User: The target is a response regulator transcription factor from Micrococcales, possibly just one domain of it: MTRLLLADQADPAVRPSAWELTPRERDVLVCLRSSLTTEEIAASMFLSINTIKTHIRAIYRKLGVSGRREAVRSGVERGLV
The starting binder is an antibody Fv: VH: EVQLLESGGDLIQPGGSLRLSCAASGVTSSIDQTSWVRQAPGKGLEWVSIIWVDILIYYADSVKGRFTISRDNSKNTLYLQMHSLRAEDTAVYYCARALSSQKVLVWGKGTTVTVSS VL: DIVMTQSPSFLSASVGDRVTITCRASQGIDNYEAWYQQKPGKAPKLLIQAELGPQSGVPSRFSGSGSGTEFTLTISSLQPEDFATYYCQQDYSYPWTFGQGTKVEIK

Co-folded model of the target and the binder:
């Protein structure tokens, strides 16, 4: 809910702060909730594996976590996914 | 290879309802992104809706609240349920599918919706 | 919504010409941009995604460049089968939006 509403209501002139997930980082976080591998996430998003890894690192840094399960848990707790 | 075939387009009066279907044949995956894109006569392309990973669903503002995208992976079919149709919904409706395993975007042939009195 | 603005909207060219179409996003979209070709009466076809490059089977005369807000599609030597309408699209933020299209016709 919150993630989708933020994406829908984004002001074209406003950019995410350094500590907020970008729209595509939020999409990646949604995919991390699934059983998809990193390779499958990259394929489903039409992105290179290196780009997905960059997004994942950014998500972990912004959420203050070190792994996938923690990222998903944090995302659920914050209402991001 | 993978082919998409849309159906359900019709001539209908304003306020009416239609359900579009997009059947996929060939090897597909439940993680494929699937979308509806429409094109009004003589006009450009307009993204309408996307469904992906079962919980990521988006709609264009012009159709939000009136259209519902869904899919049935067991039938390999994408749906667009349309309610409260308006003249401006008149268009050819294409389905598009991003094949995750092949990194290819496939389009259907389109189905025509005409909303007029 | 992110507005994608193409230039030119219409282009008349001869076989063998180099054709360049530009697309500007109303905000930064990194490299989340794509180019589509559409012939009359047919569905669009994805040519190039800025992240991944040309799709399989796309002739080498098609190339894309740019990032951020400015993107270009170049056809190095126009062929008879290239007369079509071209659209750019962003998939950075929902709703995903297309440019208004560029129709390329035979001179």
């Amino acid at each position: 809910m919150t993630r989708l509403l933020l994406a829908d209501q984004a002001d074209p002139a406003v950019r995410p702060s350094a500590w907020e997930l970008t729209p595509r980082e939020r999409d990646v976080l949604v995919c991390l909730r699934s059983s998809l591998t990193t390779e499958e996430i990259a394929a489903s998003m039409f992105l290179s594996i290196n780009t997905i890894k960059t997004h994942i690192r950014a998500i972990y840094r912004k959420l203050g976590v070190s792994g996938r399960r923690e990222a998903v848990r944090s995302g659920v707790e914050r209402g991001l996914v | 290879e993978v082919q998409l075939l849309e159906s359900g387009g019709d001539l209908i009066q304003p306020g009416g309802s239609l359900r579009l279907s997009c059947a996929a044949s060939g090897v597909t995956s439940s993680i494929d992104q699937t979308s509806w894109v429409r094109q009004a006569p003589g006009k450009g392309l307009e993204w309408v809706s996307i469904i992906w990973v079962d919980i990521l669903i988006y709609y264009a503002d012009s159709v939000k609240g009136r259209f519902t995208i869904s899919r049935d992976n067991s039938k390999n079919t994408l749906y667009l349920q349309m309610h409260s149709l308006r003249a401006e919904d008149t268009a050819v409706y294409y389905c598009a599918r991003a094949l995750s395993s092949q990194k290819v975007l496939v389009w259907g042939k389109g189905t025509t919706v005409t909303v007029s009195s | 919504d992110i507005v994608m603005t193409q230039s030119p909207s219409f282009l008349s060219a001869s076989v063998g010409d180099r054709v360049t179409i530009t697309c500007r996003a109303s905000q930064g979209i990194d490299n989340y941009e794509a180019w589509y070709q559409q012939k009359p009466g047919k569905a669009p076809k994805l040519l190039i995604q800025a992240e991944l490059g040309p799709q399989s089977g796309v002739p080498s005369r098609f190339s894309g460049s740019g990032s951020g807000t400015e993107f270009t599609l170049t056809i190095s030597s126009l062929q008879p089968e290239d007369f079509a309408t071209y659209y750019c699209q962003q998939d950075y933020s929902y709703p995903w939006t297309f440019g208004q299209g560029t129709k390329v016709e035979i001179k």
Where do they meet?

Expert: The site spans helix residues such as Pro23, Arg24, Asp27, Val30, Glu40, Ser44 and His55, and loop residues including Leu36, Phe46 and Leu47. Target residues carry no prefix, while H: and L: mark the antibody's heavy and light chains, each numbered sequentially. All structures and binding outcomes here come from a model, not from measurement. The baseline is the best design so far, and each new design is built on it.

User: What do H:Tyr58→Asp and H:Val104→Thr do?

Expert: Predicted affinity is lower, so the baseline stays. H:Tyr58 in CDR-H2 grazes Ala7, Asp8 and Asp27, and H:Val104 in CDR-H3 brushes Phe46. The variant cannot be placed reliably, though repulsion between the new aspartate and the target's is plausible.

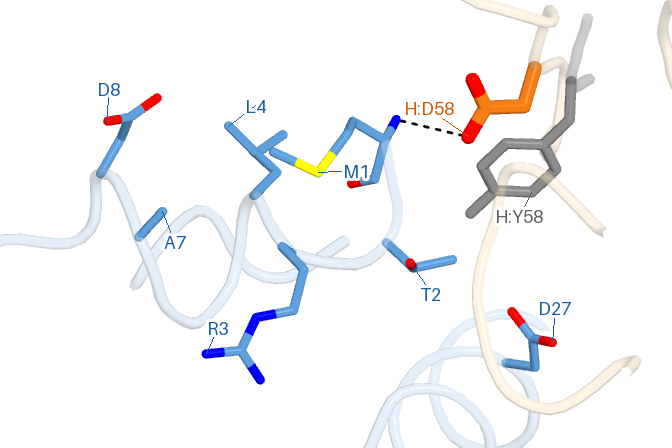
H:Tyr58→Asp near Ala7, Asp8 and Asp27, with the old side chain gray, the new one orange and target residues blue. Only one of the repeated predictions is pictured each time, with dashes for its possible hydrogen bonds; a bond that most other predictions lack is treated as absent in the text.

User: How about H:Leu99→Phe with L:Tyr32→Arg?

Expert: The pair is predicted to be damaging and is dropped. L:Tyr32 in CDR-L1 rests against Arg24 and Leu47 and hydrogen-bonds to His55, while H:Leu99 only skims Phe46. No dependable pose emerges, but arginine may sit poorly beside the positive Arg24.

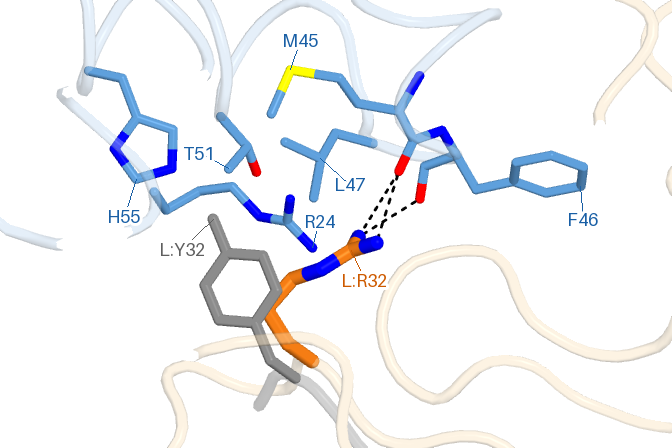
L:Tyr32→Arg with Arg24, Leu47 and His55.

User: And H:Ile31→Pro with L:Trp96→Asp?

Expert: These give lower predicted affinity and are not kept. H:Ile31 in CDR-H1 lies across Leu36, Glu40 and Ser44. Proline packs only on Leu36, with a backbone hydrogen bond to Ser44. L:Trp96 grazes Arg24, but aspartate finds no steady partner despite its opposite charge.

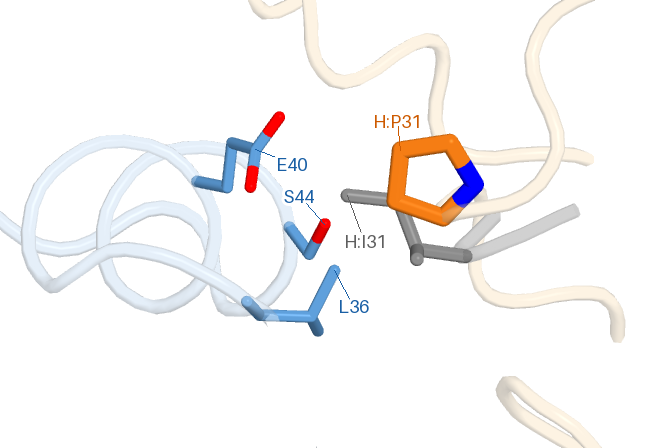
H:Ile31→Pro with Leu36, Glu40 and Ser44.

User: What comes of H:Ala98→Pro, L:Leu52→Trp and L:Tyr92→Trp?

Expert: Predicted affinity is lower, and the baseline holds. Proline retains alanine's contact with Phe46, L:Trp52 extends from Phe46 to Leu47 and Ser48, and L:Trp92 adds Thr22 to Pro23. This wider coverage does not explain the loss.

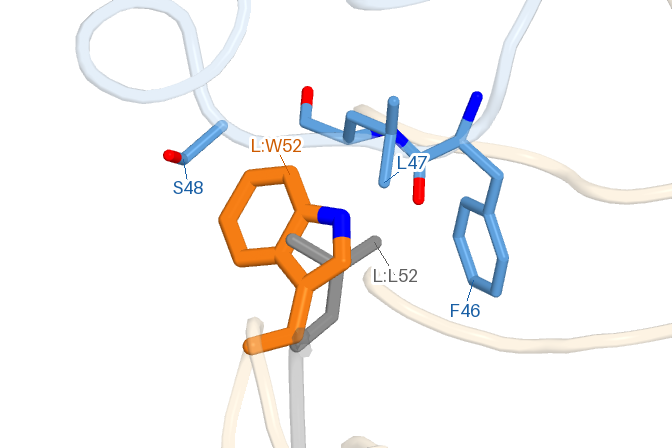
L:Leu52→Trp with Phe46, Leu47 and Ser48.

User: What about H:Ile55→Phe, H:Leu99→Trp and L:Tyr32→Phe?

Expert: They are predicted to be severely damaging and are discarded. The pose becomes uncertain. Larger rings may crowd the places where H:Ile55 meets Val30 and H:Leu99 approaches Phe46, and L:Phe32 lacks a hydroxyl to bond with His55.

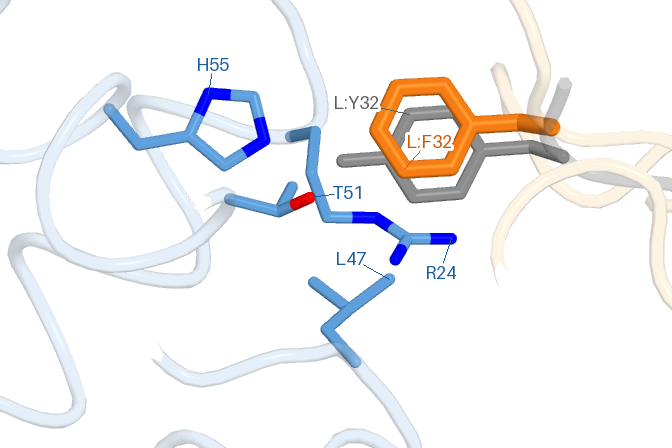
L:Tyr32→Phe with Arg24, Leu47 and His55.

User: How do H:Tyr58→Gln and L:Leu52→Ser fare?

Expert: Predicted affinity is lower, so neither stays. Both new side chains lack steady contacts. In CDR-L2, the small, polar serine gives up leucine's packing on Phe46, and neighboring L:Glu51 loses its bond to the Ser48 backbone.

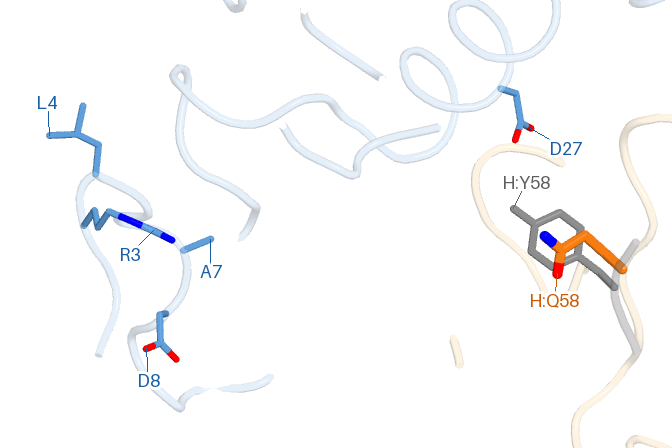
H:Tyr58→Gln with Ala7, Asp8 and Asp27.

User: And H:Ser100→Asp with H:Leu105→Val?

Expert: Both together are predicted to be tolerated, which leaves the baseline in place. These CDR-H3 replacements preserve packing on Ala43 and bring H:Val105 against Phe46. H:Gln33 loses its bond to the Ser44 backbone, so gains and losses may cancel.

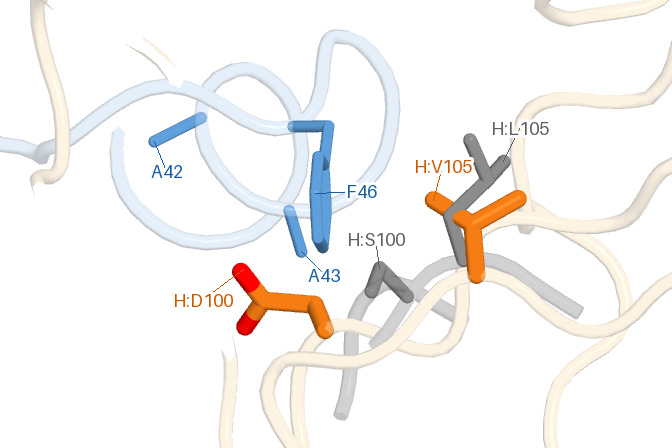
H:Ser100→Asp and H:Leu105→Val with Ala43 and Phe46, the old binder overlaid on the new pose.

User: What happens with L:Tyr32→Glu and L:Leu52→Asn?

Expert: The design has lower predicted affinity and is set aside. Glutamate forms a salt bridge with Arg24 but abandons Leu47 and His55. Asparagine trades packing on Phe46 for a bond to its backbone. The pose shifts and L:Glu51 loses its bonds to Ser48, so the new polar contacts apparently fail to compensate.

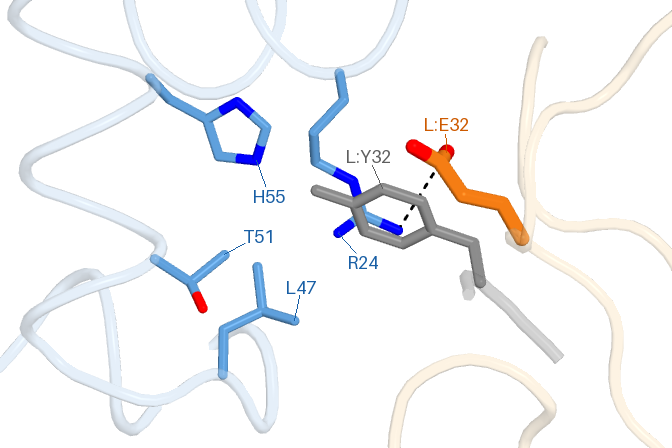
L:Tyr32→Glu with Arg24, Leu47 and His55.

User: How about H:Ile31→Lys and L:Ser93→Glu?

Expert: Predicted affinity is about the same, and the baseline remains. Lysine forms a salt bridge with Glu40 and bonds to the Ser35 backbone, while L:Glu93 rests on Pro23 as serine does. A shift in pose costs the H:Gln33 bond to Ser44 and H:Ser100 packing on Ala43, perhaps offsetting those gains.

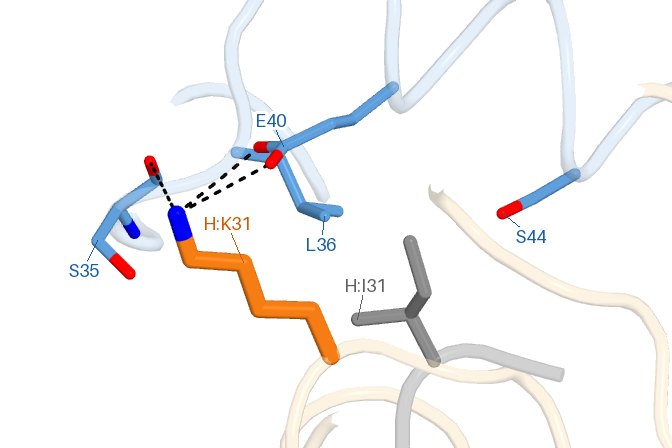
H:Ile31→Lys with Ser35, Leu36 and Glu40.

User: What of H:Trp52→Glu, H:Tyr58→Asn and H:Ser100→Ala?

Expert: Predicted affinity is far lower, and all are dropped. H:Trp52 in CDR-H2 covers Asp27, Cys31 and Met45. Glutamate would bring negative charge to this acidic, partly nonpolar patch, but without a trustworthy pose that explanation is tentative.

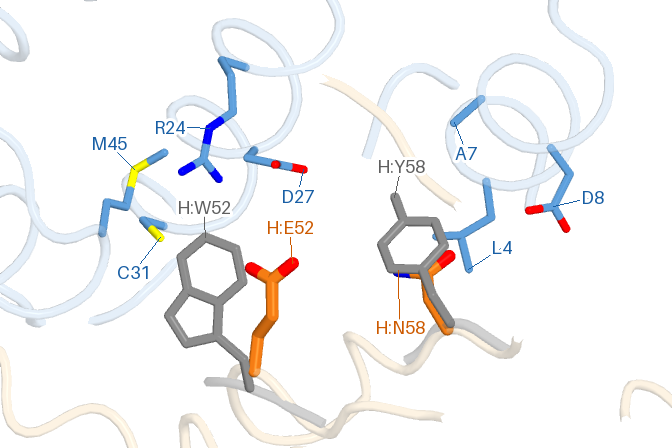
H:Trp52→Glu and H:Tyr58→Asn with Asp27, Cys31 and Met45, the variant overlaid on the baseline pose.

User: And H:Leu56→Phe with L:Asp91→Trp?

Expert: This combination is predicted to be tolerated but does not displace the baseline. Phenylalanine loses leucine's contact with Val30. In CDR-L3, tryptophan exchanges a salt bridge and backbone bond with Arg24 for packing on Arg24 and Leu47, suggesting that the salt bridge is dispensable.

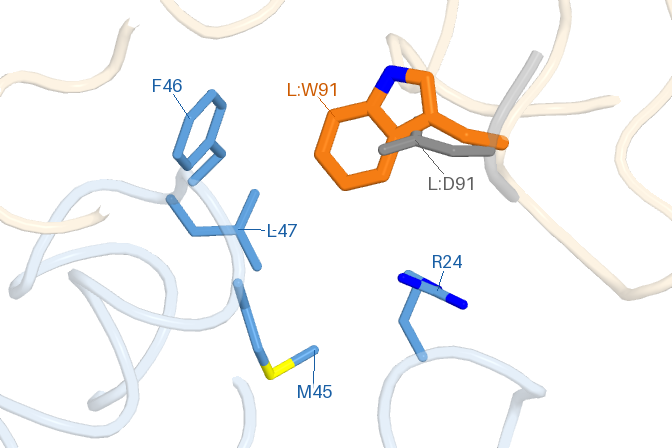
L:Asp91→Trp with Arg24 and Leu47.

User: What do H:Tyr58→Phe and L:Tyr32→Phe do?

Expert: They are predicted to be damaging and are not adopted. Each removes only a hydroxyl, yet the pose is no longer reliable. The missing bond from L:Tyr32 to His55 is a likely cause, though neither replacement is tested alone.

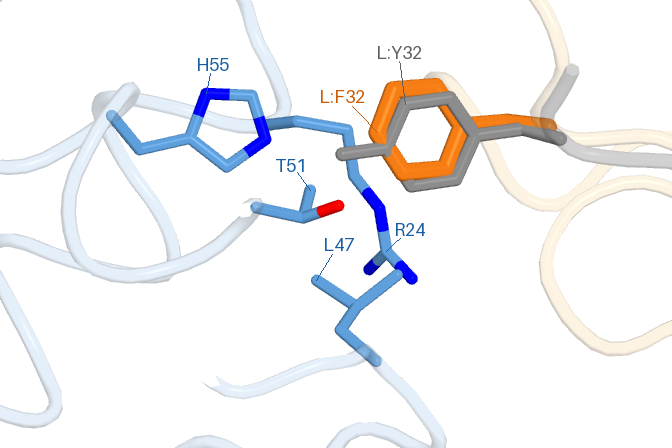
L:Tyr32→Phe beside Arg24, Leu47 and His55.

User: How do H:Ala98→Val and L:Ile29→Val fare?

Expert: Predicted affinity is higher, and this becomes the baseline. H:Val98 offers Phe46 more nonpolar surface than alanine, and framework residue L:Leu46 now packs there too, although L:Glu51 loses its Ser48 backbone bond. Neither residue at L:29 has a steady target contact, but an indirect contribution is possible.

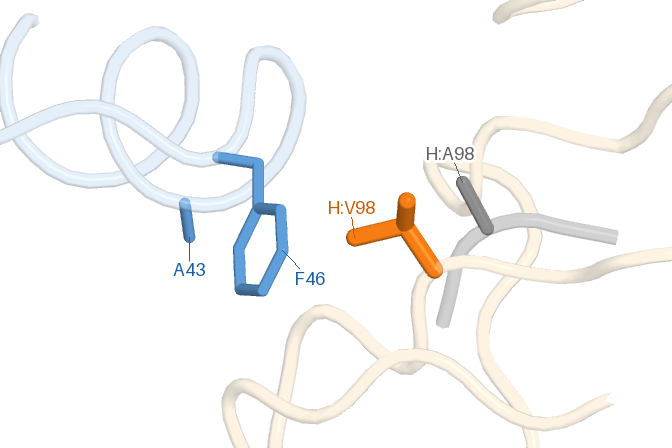
H:Ala98→Val with Ala43 and Phe46.

User: What about H:Gln33→Val with L:Leu52→Gln?

Expert: The result is lower predicted affinity, so the baseline stands. Valine's side chain cannot make glutamine's hydrogen bond to the Ser44 backbone. L:Gln52 bonds to the Phe46 backbone and touches Leu47, but surrenders leucine's packing on Phe46 and Ser48. H:Tyr58 also loses a bond it makes to Asp27 in this baseline.

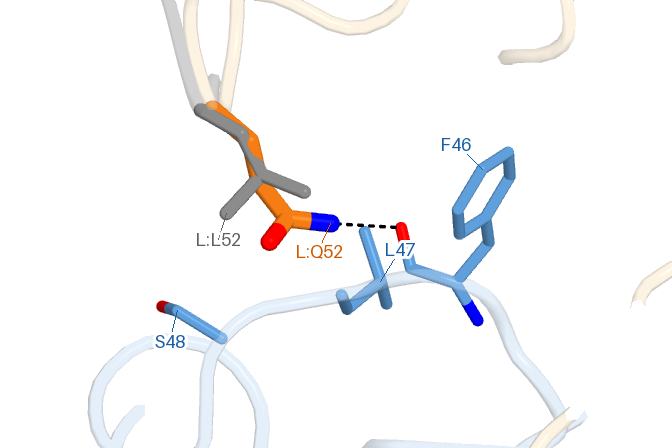
L:Leu52→Gln with Phe46, Leu47 and Ser48.

User: And H:Leu105→Glu, L:Asp91→Arg and L:Ser93→Ala?

Expert: Together they are predicted to be advantageous and form the new baseline. H:Glu105 skims Phe46 as leucine does, and L:Ala93 stays on Pro23. L:Arg91 merely grazes Arg24 and Phe46, without aspartate's backbone bond to Arg24. H:Ser100 gains a bond to the Ala43 backbone, but the contacts give little account of the improvement.

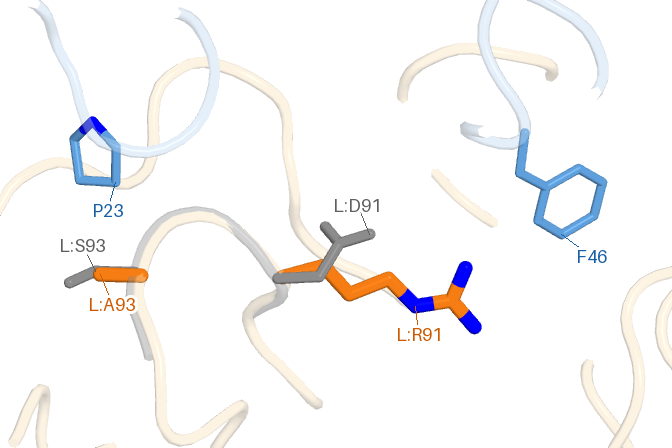
L:Ser93→Ala and L:Asp91→Arg with Pro23 and Phe46.

User: What comes of H:Ile31→Lys with L:Tyr32→Asp?

Expert: Predicted affinity is lower, and neither is retained. Lysine touches Leu36 and Glu40, this time without a salt bridge. Aspartate pairs with Arg24 but forfeits Leu47 and His55, and the bonds from H:Tyr58 to Asp27 and H:Ser100 to Ala43 disappear. Since H:Lys31 appears in a tolerated design, suspicion falls more on L:Asp32.

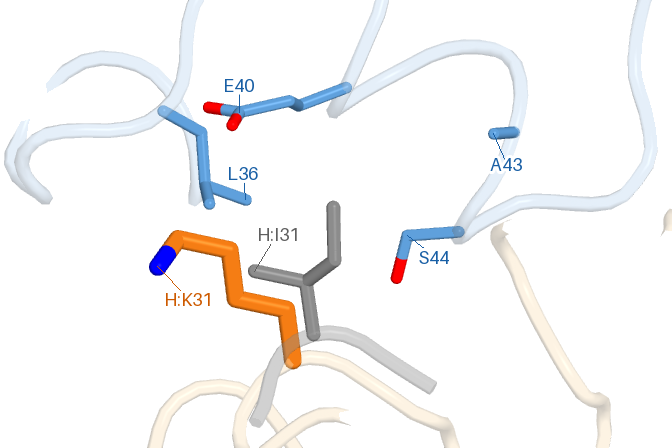
H:Ile31→Lys with Leu36, Glu40 and Ser44.

User: How about H:Tyr58→Met and L:Tyr92→Phe?

Expert: Predicted affinity is essentially unchanged, as is the baseline. L:Phe92 keeps tyrosine's packing on Thr22 and Pro23, so the ring seems sufficient there. Methionine loses the bond to Asp27, which suggests that bond is not essential.

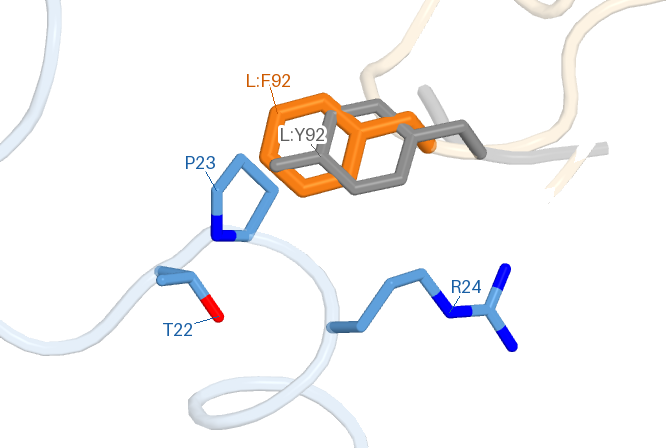
L:Tyr92→Phe with Thr22 and Pro23.

User: And H:Trp52→Ile with H:Lys103→Asn?

Expert: These give higher predicted affinity and enter the baseline. Isoleucine packs on Ser44 where tryptophan touches Asp27, while H:Leu56 gains packing on Cys31 and H:Tyr58 on Asp27. The smaller side chain may let CDR-H2 settle closer. H:Asn103 loses lysine's bond to the Leu47 backbone and only brushes Phe46, while L:Glu51 regains its Ser48 backbone bond. Credit cannot be divided between the replacements.

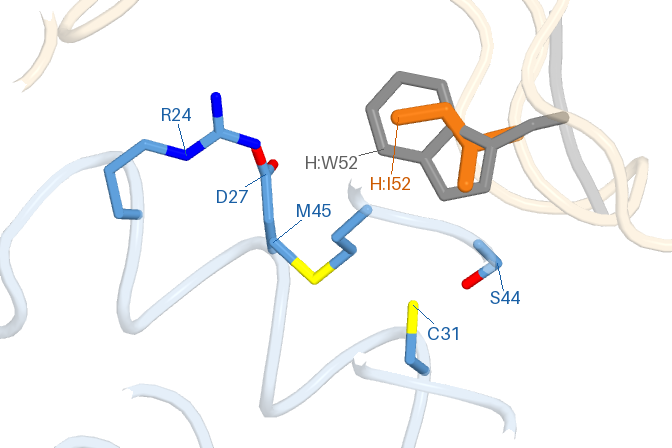
H:Trp52→Ile with Asp27, Cys31 and Ser44.

User: Which design is best overall?

Expert: That last one, with far higher predicted affinity than the start and a confidently modelled interface. It carries H:Trp52→Ile, H:Ala98→Val, H:Lys103→Asn, H:Leu105→Glu, L:Ile29→Val, L:Asp91→Arg and L:Ser93→Ala.
Its sequence is: VH: EVQLLESGGDLIQPGGSLRLSCAASGVTSSIDQTSWVRQAPGKGLEWVSIIIVDILIYYADSVKGRFTISRDNSKNTLYLQMHSLRAEDTAVYYCARVLSSQNVEVWGKGTTVTVSS VL: DIVMTQSPSFLSASVGDRVTITCRASQGVDNYEAWYQQKPGKAPKLLIQAELGPQSGVPSRFSGSGSGTEFTLTISSLQPEDFATYYCQQRYAYPWTFGQGTKVEIK

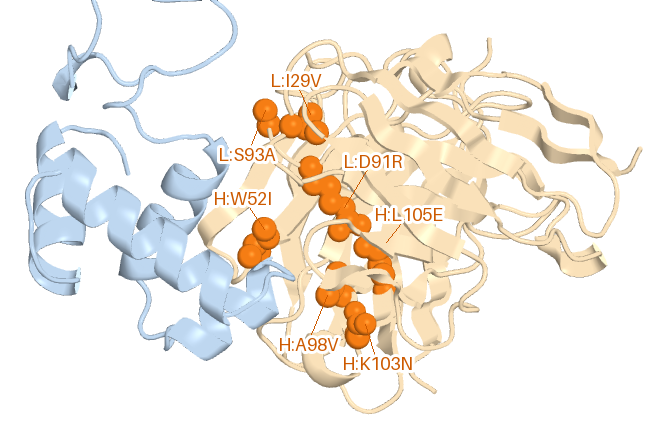
The final complex, with the target pale blue, the binder pale orange and side chains that differ from the start as orange spheres.

User: What does this target want from a binder?

Expert: The predictions favor nonpolar packing around Phe46, from H:Val98, L:Leu46 and L:Leu52, and aliphatic side chains at H:52, H:55 and H:56 against Ser44, Val30 and Cys31. They favor tyrosine at L:32, whose ring meets Arg24 and Leu47 while its hydroxyl reaches His55, and an aromatic ring at L:92 on Pro23. Polar groups tie down the target's backbone: H:Ser100 at Ala43, H:Gln33 at Ser44, L:Gln49 at Phe46 and L:Glu51 at Ser48. H:Tyr58 and L:Tyr94 hydrogen-bond to Asp27.

Because replacements always come in groups, the cautions are inferences. The predictions argue against replacing L:Tyr32, even to gain a salt bridge, against polar residues or tryptophan at L:52, against large rings at H:55 or H:99, and against acidic side chains at H:52 or H:58, near Asp27.